The target is acetolactate synthase from Rhodobacterales, possibly a single domain of it.

Target sequence: MHLSDVLLDNNPGELWVRFRFIAPKIGSDIGRIGYDVASVDMEHLCQTLAVTYVAKYELDAARVVISLSDRPIEFGRTSPDATQFFEAYRLEQSRCIWEGL

Starting nanobody, numbered sequentially along the chain: QVKLEESGGGLVQAGGSLRLSCAASGRTSDIYRMGWFRQTPGKERELVAAIIVRYGYTHYADSVKGRFTISRDNAKSTVYLQMNSLKPEDTAVYYCAALDMLTMGIYWGPGTQVTVSS

Folding the sequences together gives this model.
């Protein structure tokens, strides 16, 4: 698993920082990582890597999005053959808070 | 441009059942997750149940586990909430929500009232 991109996305009224990872094992037939494990990994990546990045670059991020893909996919596109998971978190006092959707 | 329409709300006695439906129309191919939130007056919306529509993974609030079941019919772009063993504290407006995987935007339905009488 490796970080592919960090994108700054200015939705109306707030900044979203998107951390995009390539995680081949989520689409693998052998030793496949399902959403149950991937969701724990995404929360951990938010709480460690994303919080540190936002603090280092002094970003006023309202949301962090962590995305995993089993293969490179251009931002803003989908692929029917790819496996993708993502979670969005609100940042509050350097904590990643999952809000349910 | 996704439009959500809920149906199936109403009045039911405690211990009874209701099934809510949420039909999505418009550009639905990019919907990642759909779910149900509920809200009582003076409180924030709370998640009830959600499903990742492509993969079928579900999540439930602790207060509804074992009583409510979320399911999907992707051919109809529709999700359902089967609510069994209803309690008066389940009384709320239930809102369908859909998360777009490209924009991460959330679409909301207008809501449907569920009232559980004792």
């Amino acid at each position: 698993m490796h970080l592919s991109d960090v994108l700054l996305d200015n939705n109306p009224g707030e900044l979203w920082v998107r951390f995009r990872f390539i995680a081949p094992k989520i689409g693998s037939d052998i030793g496949r990582i399902g959403y149950d494990v991937a969701s724990v990994d995404m929360e951990h990546l938010c709480q460690t890597l994303a919080v540190t990045y936002v603090a280092k670059y002094e970003l006023d991020a309202a949301r962090v999005v962590i995305s995993l893909s089993d293969r490179p996919i251009e931002f803003g596109r989908t692929s029917p053959d790819a496996t993708q998971f993502f979670e969005a978190y609100r940042l509050e006092q350097s904590r990643c808070i999952w809000e349910g959707l | 441009q996704v439009k959500l329409e809920e149906s199936g709300g109403g009045l039911v006695q405690a211990g009874g059942s209701l099934r809510l439906s949420c039909a999505a129309s418009g550009r639905t191919s990019d919907i990642y997750r759909m779910g149900w939130f509920r809200q009582t007056p003076g409180k924030e919306r709370e998640l009830v149940a959600a499903i990742i529509v492509r993969y079928g993974y579900t999540h439930y609030a602790d207060s509804v586990k074992g009583r409510f079941t979320i399911s999907r019919d992707n051919a109809k772009s529709t999700v359902y909430l089967q609510m069994n063993s209803l309690k008066p504290e389940d009384t709320a407006v239930y809102y369908c929500a859909a998360l777009d995987m490209l924009t991460m935007g959330i679409y909301w339905g207008p809501g449907t009232q569920v009232t559980v009488s004792s």

All structures and binding outcomes here come from computational prediction, not from measurement.

## Candidate 1: Y55->L

Versus the starting design, our first template, Y55->L is predicted to bind far worse. In CDR2, Y55 lies against target T83 and F85 and hydrogen-bonds to the backbone of Q84. With leucine, no reliable binding pose emerges. Leucine is hydrophobic but has neither ring nor hydroxyl, and this site probably needs one or both.

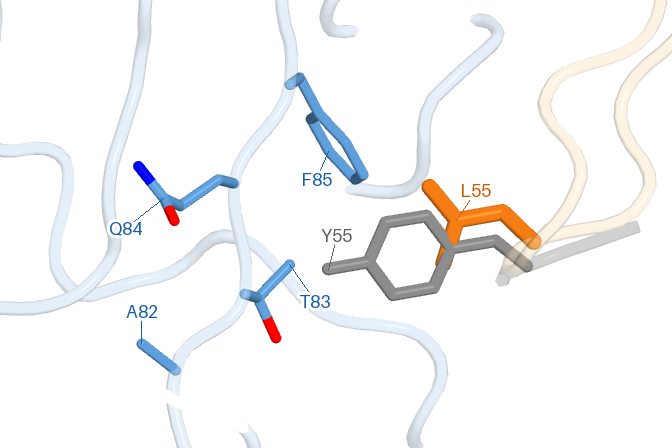
Y55->L beside target A82, T83, Q84 and F85, with the old side chain in gray, the new one in orange and target residues in blue. Throughout, dashed lines are the polar contacts of just the one model drawn; only those that persist from model to model count as bonds in the text.

## Candidate 2: D30->L

Our calculations indicate that D30->L is about neutral for complex formation. This CDR1 position only grazes target T78, whether it holds aspartate or leucine. Binder L102 also loses contact with target R77 and T78, at no evident cost. The template stays.

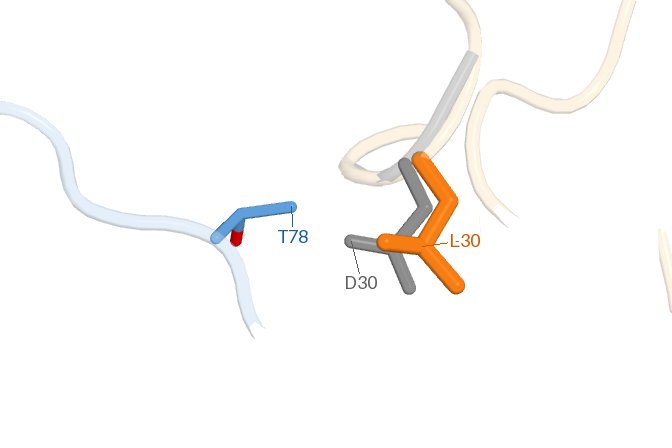
D30->L near target T78.

## Candidate 3: Y55->G

Predicted binding after Y55->G is greatly reduced. Glycine removes the side chain that meets target T83, Q84 and F85, and the complex cannot be modelled with confidence. Added loop flexibility may contribute, but the similar result with leucine points to the loss of tyrosine itself.

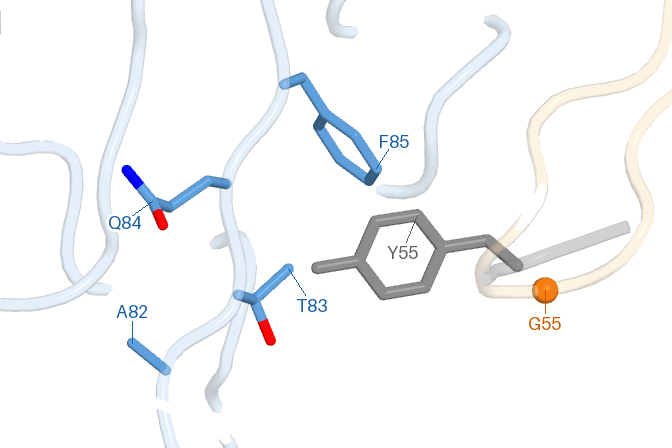
Y55->G laid onto the template's pose, with target A82, T83, Q84 and F85.

## Candidate 4: D30->S

For D30->S, the computed call is no real difference. Serine gives up the faint contact with target T78 and makes no other lasting one. The aspartate's charge appears dispensable, though the template keeps it.

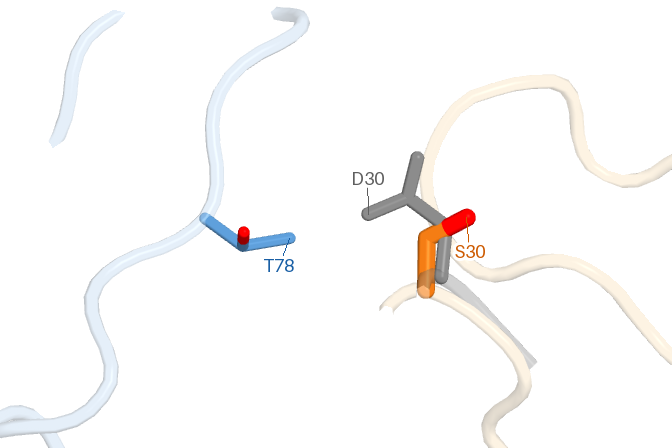
D30->S near target T78.

## Candidate 5: R54->K + L99->Q

Versus the template, R54->K + L99->Q is predicted to bind better. In CDR2, R54 hydrogen-bonds to the backbone of target S79, whereas K54 reaches the backbones of P80 and A82. Lysine's compact amino group may fit this loop's carbonyls better. In CDR3, Q99 rests against target L101 as leucine does, while binder R33 loses its hydrogen bond to target Y35.

Neither substitution can be credited alone, and both go into the new template.

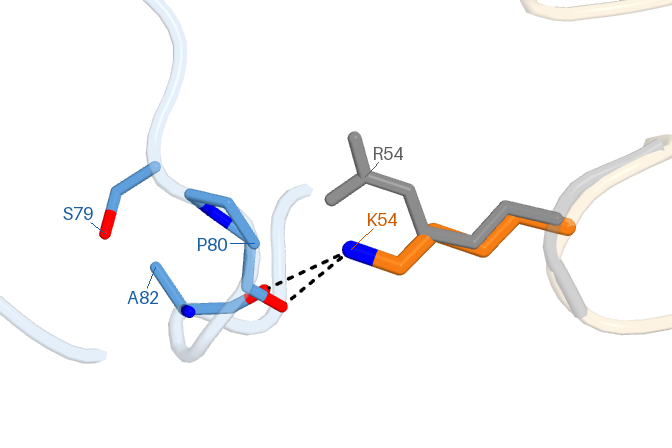
R54->K beside target S79, P80 and A82.

## Candidate 6: M101->L

The calculations indicate that M101->L neither helps nor hinders complex formation. At this CDR3 position, methionine and leucine both contact target T78 and F86. A similarly sized hydrophobic side chain seems to do the same job, and M101 stays.

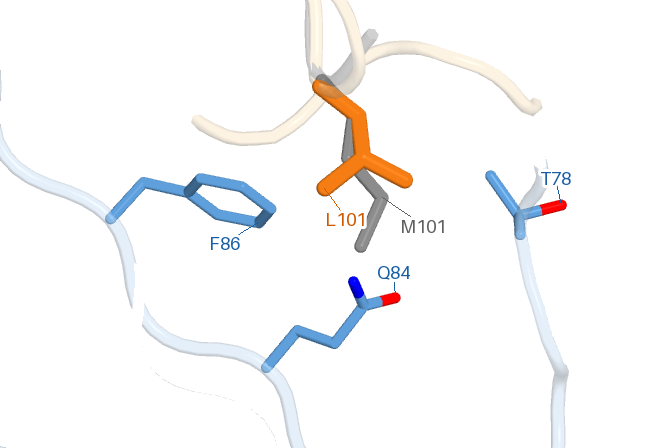
M101->L with target T78, Q84 and F86.

## Candidate 7: Y32->Q + Y57->L

Modelled binding after Y32->Q + Y57->L drops sharply. In the template, Y32 of CDR1 lies against target F86 and hydrogen-bonds to its backbone. Y57 of CDR2 does the same with target Y35 and also touches F85. The variant has no dependable pose. Two rings leave an aromatic surface at once, so this candidate cannot tell us which matters more.

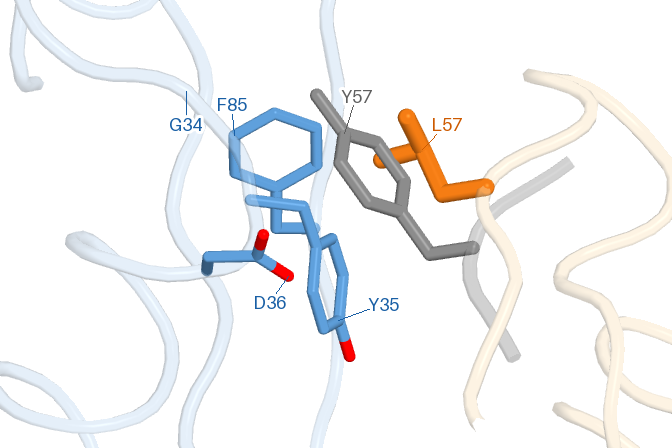
Y57->L with target G34, Y35, D36 and F85.

## Candidate 8: Y57->I

For Y57->I, the predicted call is roughly a tie. Isoleucine keeps the contact with target Y35 but gives up the backbone hydrogen bond and the contact with F85. Hydrophobic bulk may be enough here. That casts suspicion on Y32->Q in the previous candidate, although leucine and isoleucine need not behave alike. The template keeps Y57.

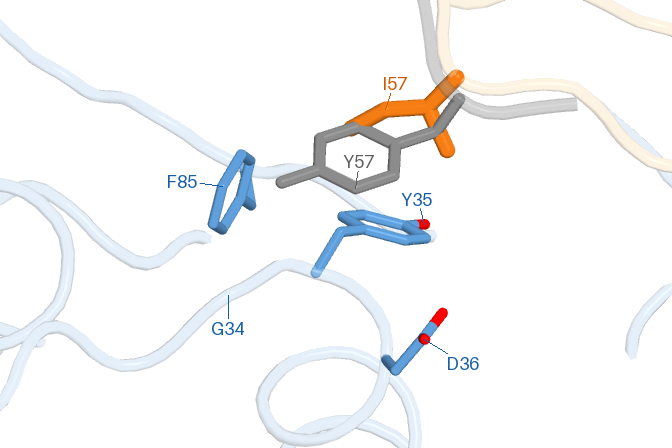
Y57->I with target G34, Y35, D36 and F85.

## Candidate 9: K54->R + Q99->I

Versus the template, K54->R + Q99->I is expected to bind worse. Arginine only brushes target S79, P80 and A82, losing the lysine's backbone hydrogen bonds. I99 contacts target L101 as glutamine does, and binder R33 regains its bond to target Y35, evidently without compensating.

This fits a preference for lysine at 54. However, it again pairs arginine with a hydrophobic residue at 99, so a preference for glutamine there fits too.

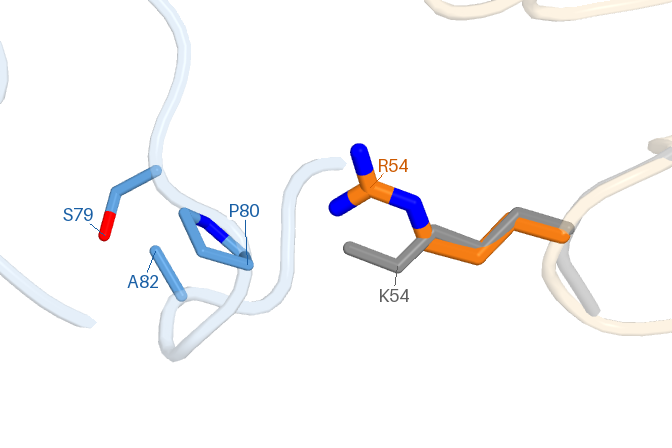
K54->R beside target S79, P80 and A82.

## Candidate 10: R33->D + K54->S

Our calculations indicate that R33->D + K54->S strongly disfavors complex formation. In CDR1, R33 forms a salt bridge with target E87 and leans on target L101. Aspartate would bring a negative charge toward that glutamate, and serine is probably too short for the backbone bonds K54 makes. No credible pose results, and either substitution could be responsible.

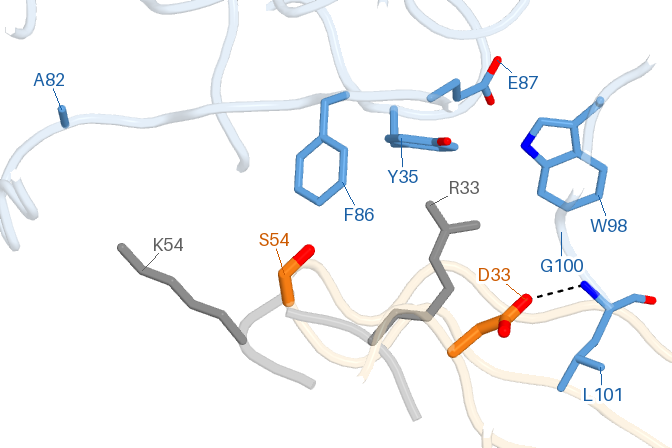
R33->D + K54->S with target Y35, A82, F86, E87, W98, G100 and L101.

## Candidate 11: R33->N + M104->Y

Predicted binding after R33->N + M104->Y is much reduced. N33 still touches target L101, but the salt bridge to E87 is gone. In CDR3, M104 contacts target W16, F86 and E87, while tyrosine contacts W16, R18, V65 and F86. Elsewhere, binder F37 picks up target G100 and Q99 picks up F86, but Y57 loses its backbone bond to Y35.

The new packing does not rescue the design. The missing salt bridge is a plausible cause, though the bulkier residue at 104 may share the blame.

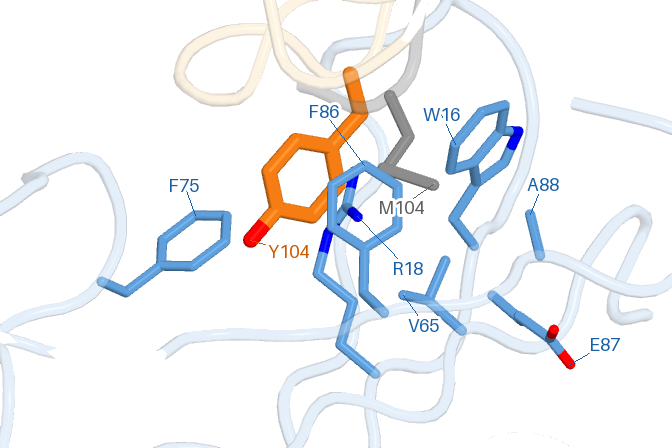
M104->Y with target W16, R18, V65, F75, F86, E87 and A88.

## Candidate 12: Y55->R

For Y55->R, the computed call is far worse. Arginine touches and hydrogen-bonds to target T83, but loses the contact with F85 and the bond to the Q84 backbone. It also sits near target R32, where like charges should repel. Since uncharged replacements fare badly too, the common cause is probably the loss of tyrosine's ring and hydroxyl.

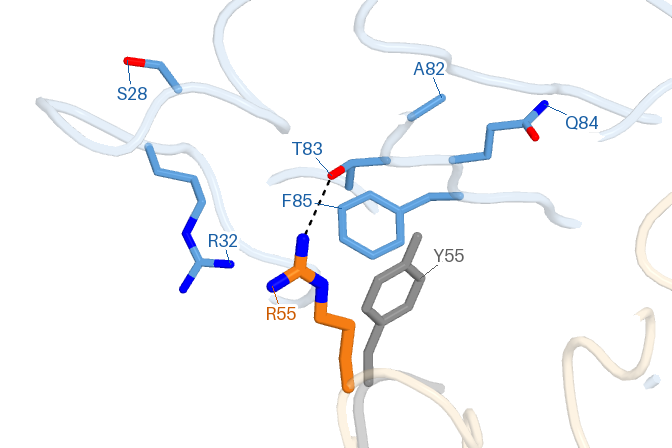
Y55->R with target S28, R32, A82, T83, Q84 and F85.

## Candidate 13: L102->I

Versus the template, L102->I is predicted to bind better. This CDR3 leucine lies along target G76, R77 and T78, and isoleucine keeps only G76 and T78. The contacts don't explain the gain, though branching closer to the backbone might steady the binder's loop. I102 joins the template.

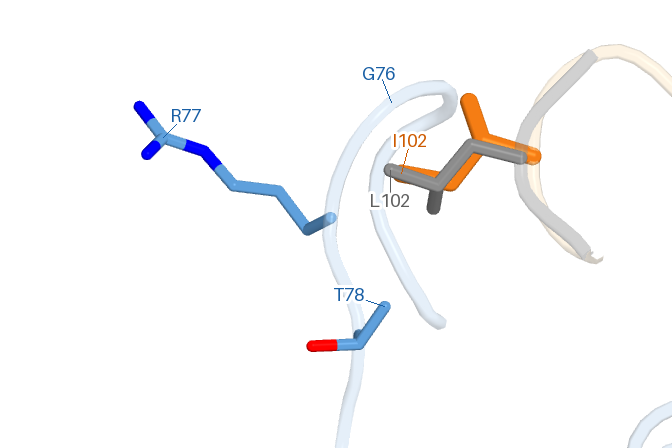
L102->I beside target G76, R77 and T78.

## Candidate 14: M101->L

The calculations indicate that M101->L, now alongside I102, is again about neutral for complex formation. Leucine holds on to target F86 but loses T78, and binder M104 loses contact with target E87. Those contacts seem minor, and M101 remains.

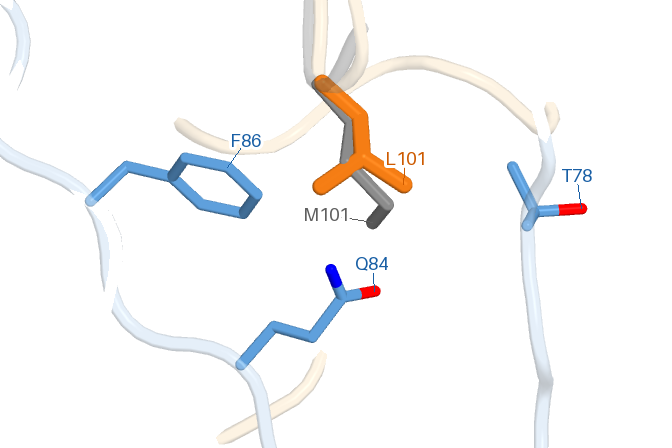
M101->L with target T78, Q84 and F86.

## Candidate 15: Y32->I + R33->Y

Modelled binding after Y32->I + R33->Y falls steeply, leaving no trustworthy pose. In the current template, Y32 contacts target F85 and F86 and bonds to the F86 backbone. R33 pairs with E87, hydrogen-bonds to Y35 and touches L101 on the target. Isoleucine has no side-chain hydrogen bond to offer, and tyrosine cannot form a salt bridge. Both losses could matter, and they cannot be separated here.

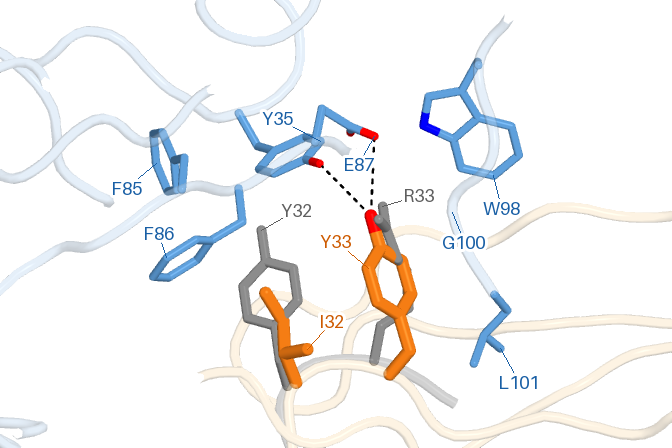
Y32->I + R33->Y with target Y35, F85, F86, E87, W98, G100 and L101.

## Candidate 16: M104->S

For M104->S, the predicted call is better. In this template, methionine contacts target V65, F86 and E87. Serine keeps F86 and adds a hydrogen bond to target R18, which already bonds to the backbone of binder T103. Binder Q99 also gains contact with F86, and M101 with Q84. A small polar side chain may suit the arginine while letting CDR3 settle closer. S104 is carried forward.

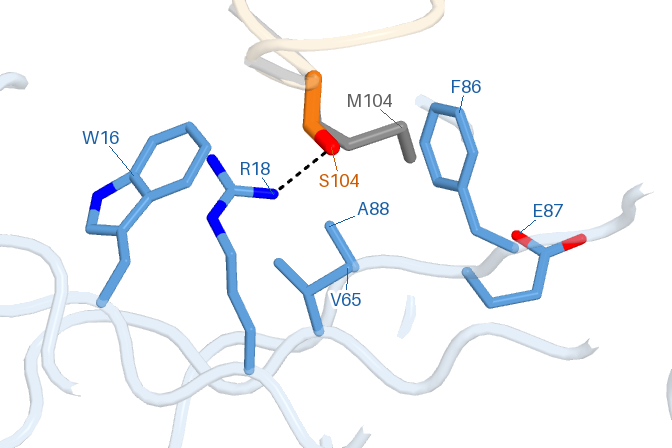
M104->S with target W16, R18, V65, F86, E87 and A88.

## Candidate 17: D30->Y

Versus the template, D30->Y is expected to bind about equally well. Tyrosine makes real contact with target T78, which aspartate only skims, yet brings no clear benefit. The position appears peripheral, and D30 stays.

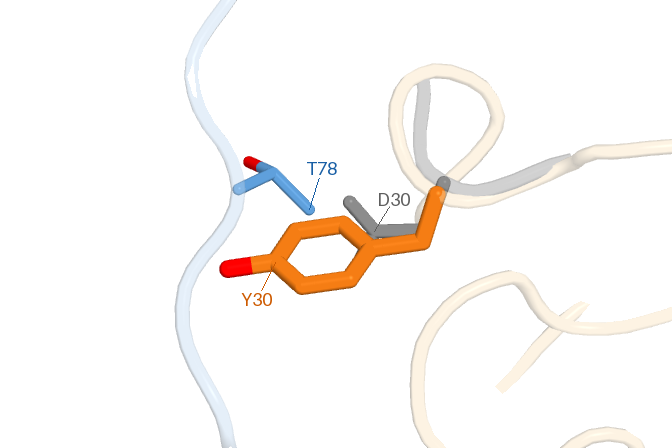
D30->Y beside target T78.

## The resulting design

The best design overall is candidate 16, carrying R54->K + L99->Q + L102->I + M104->S. It has a confidently modelled interface and is predicted to bind far better than the starting nanobody.

Final sequence: QVKLEESGGGLVQAGGSLRLSCAASGRTSDIYRMGWFRQTPGKERELVAAIIVKYGYTHYADSVKGRFTISRDNAKSTVYLQMNSLKPEDTAVYYCAAQDMITSGIYWGPGTQVTVSS

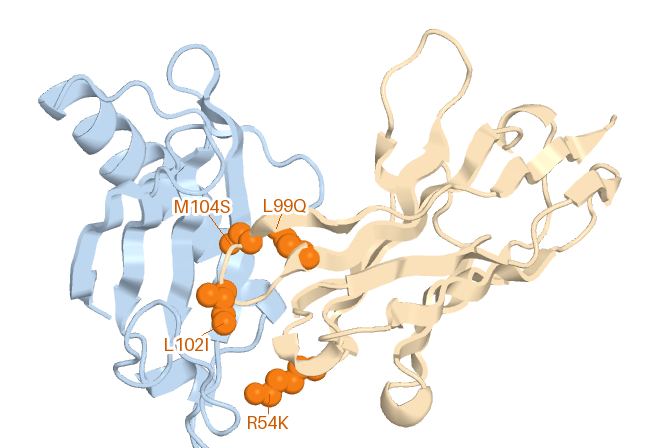
The whole final complex, with the target in pale blue, the binder in pale orange and side chains that differ from the start as orange spheres.

## What this target wants

The predictions favor a binder that covers the target's Q84 to E87 strand with aromatic packing and backbone hydrogen bonds. Y55 has the clearest support, since leucine, glycine and arginine each cost a great deal. Y32 against target F86 and a positive R33 opposite target E87 also look worth keeping, although both are only ever changed in pairs. Binder F37, L47 and H59 cover the target's W98 to L101 tail, but remain untested.

Around that core, the models prefer K54 at the target's P80 and A82 backbone together with Q99, isoleucine at 102 against G76 and T78, and a small polar serine at 104 beside R18. Position 57 accepts tyrosine or isoleucine, binder position 101 accepts methionine or leucine, and position 30 tolerates everything tried.

The predictions argue against replacing Y55, removing the positive charge facing target E87, or adding bulk just to make more contact.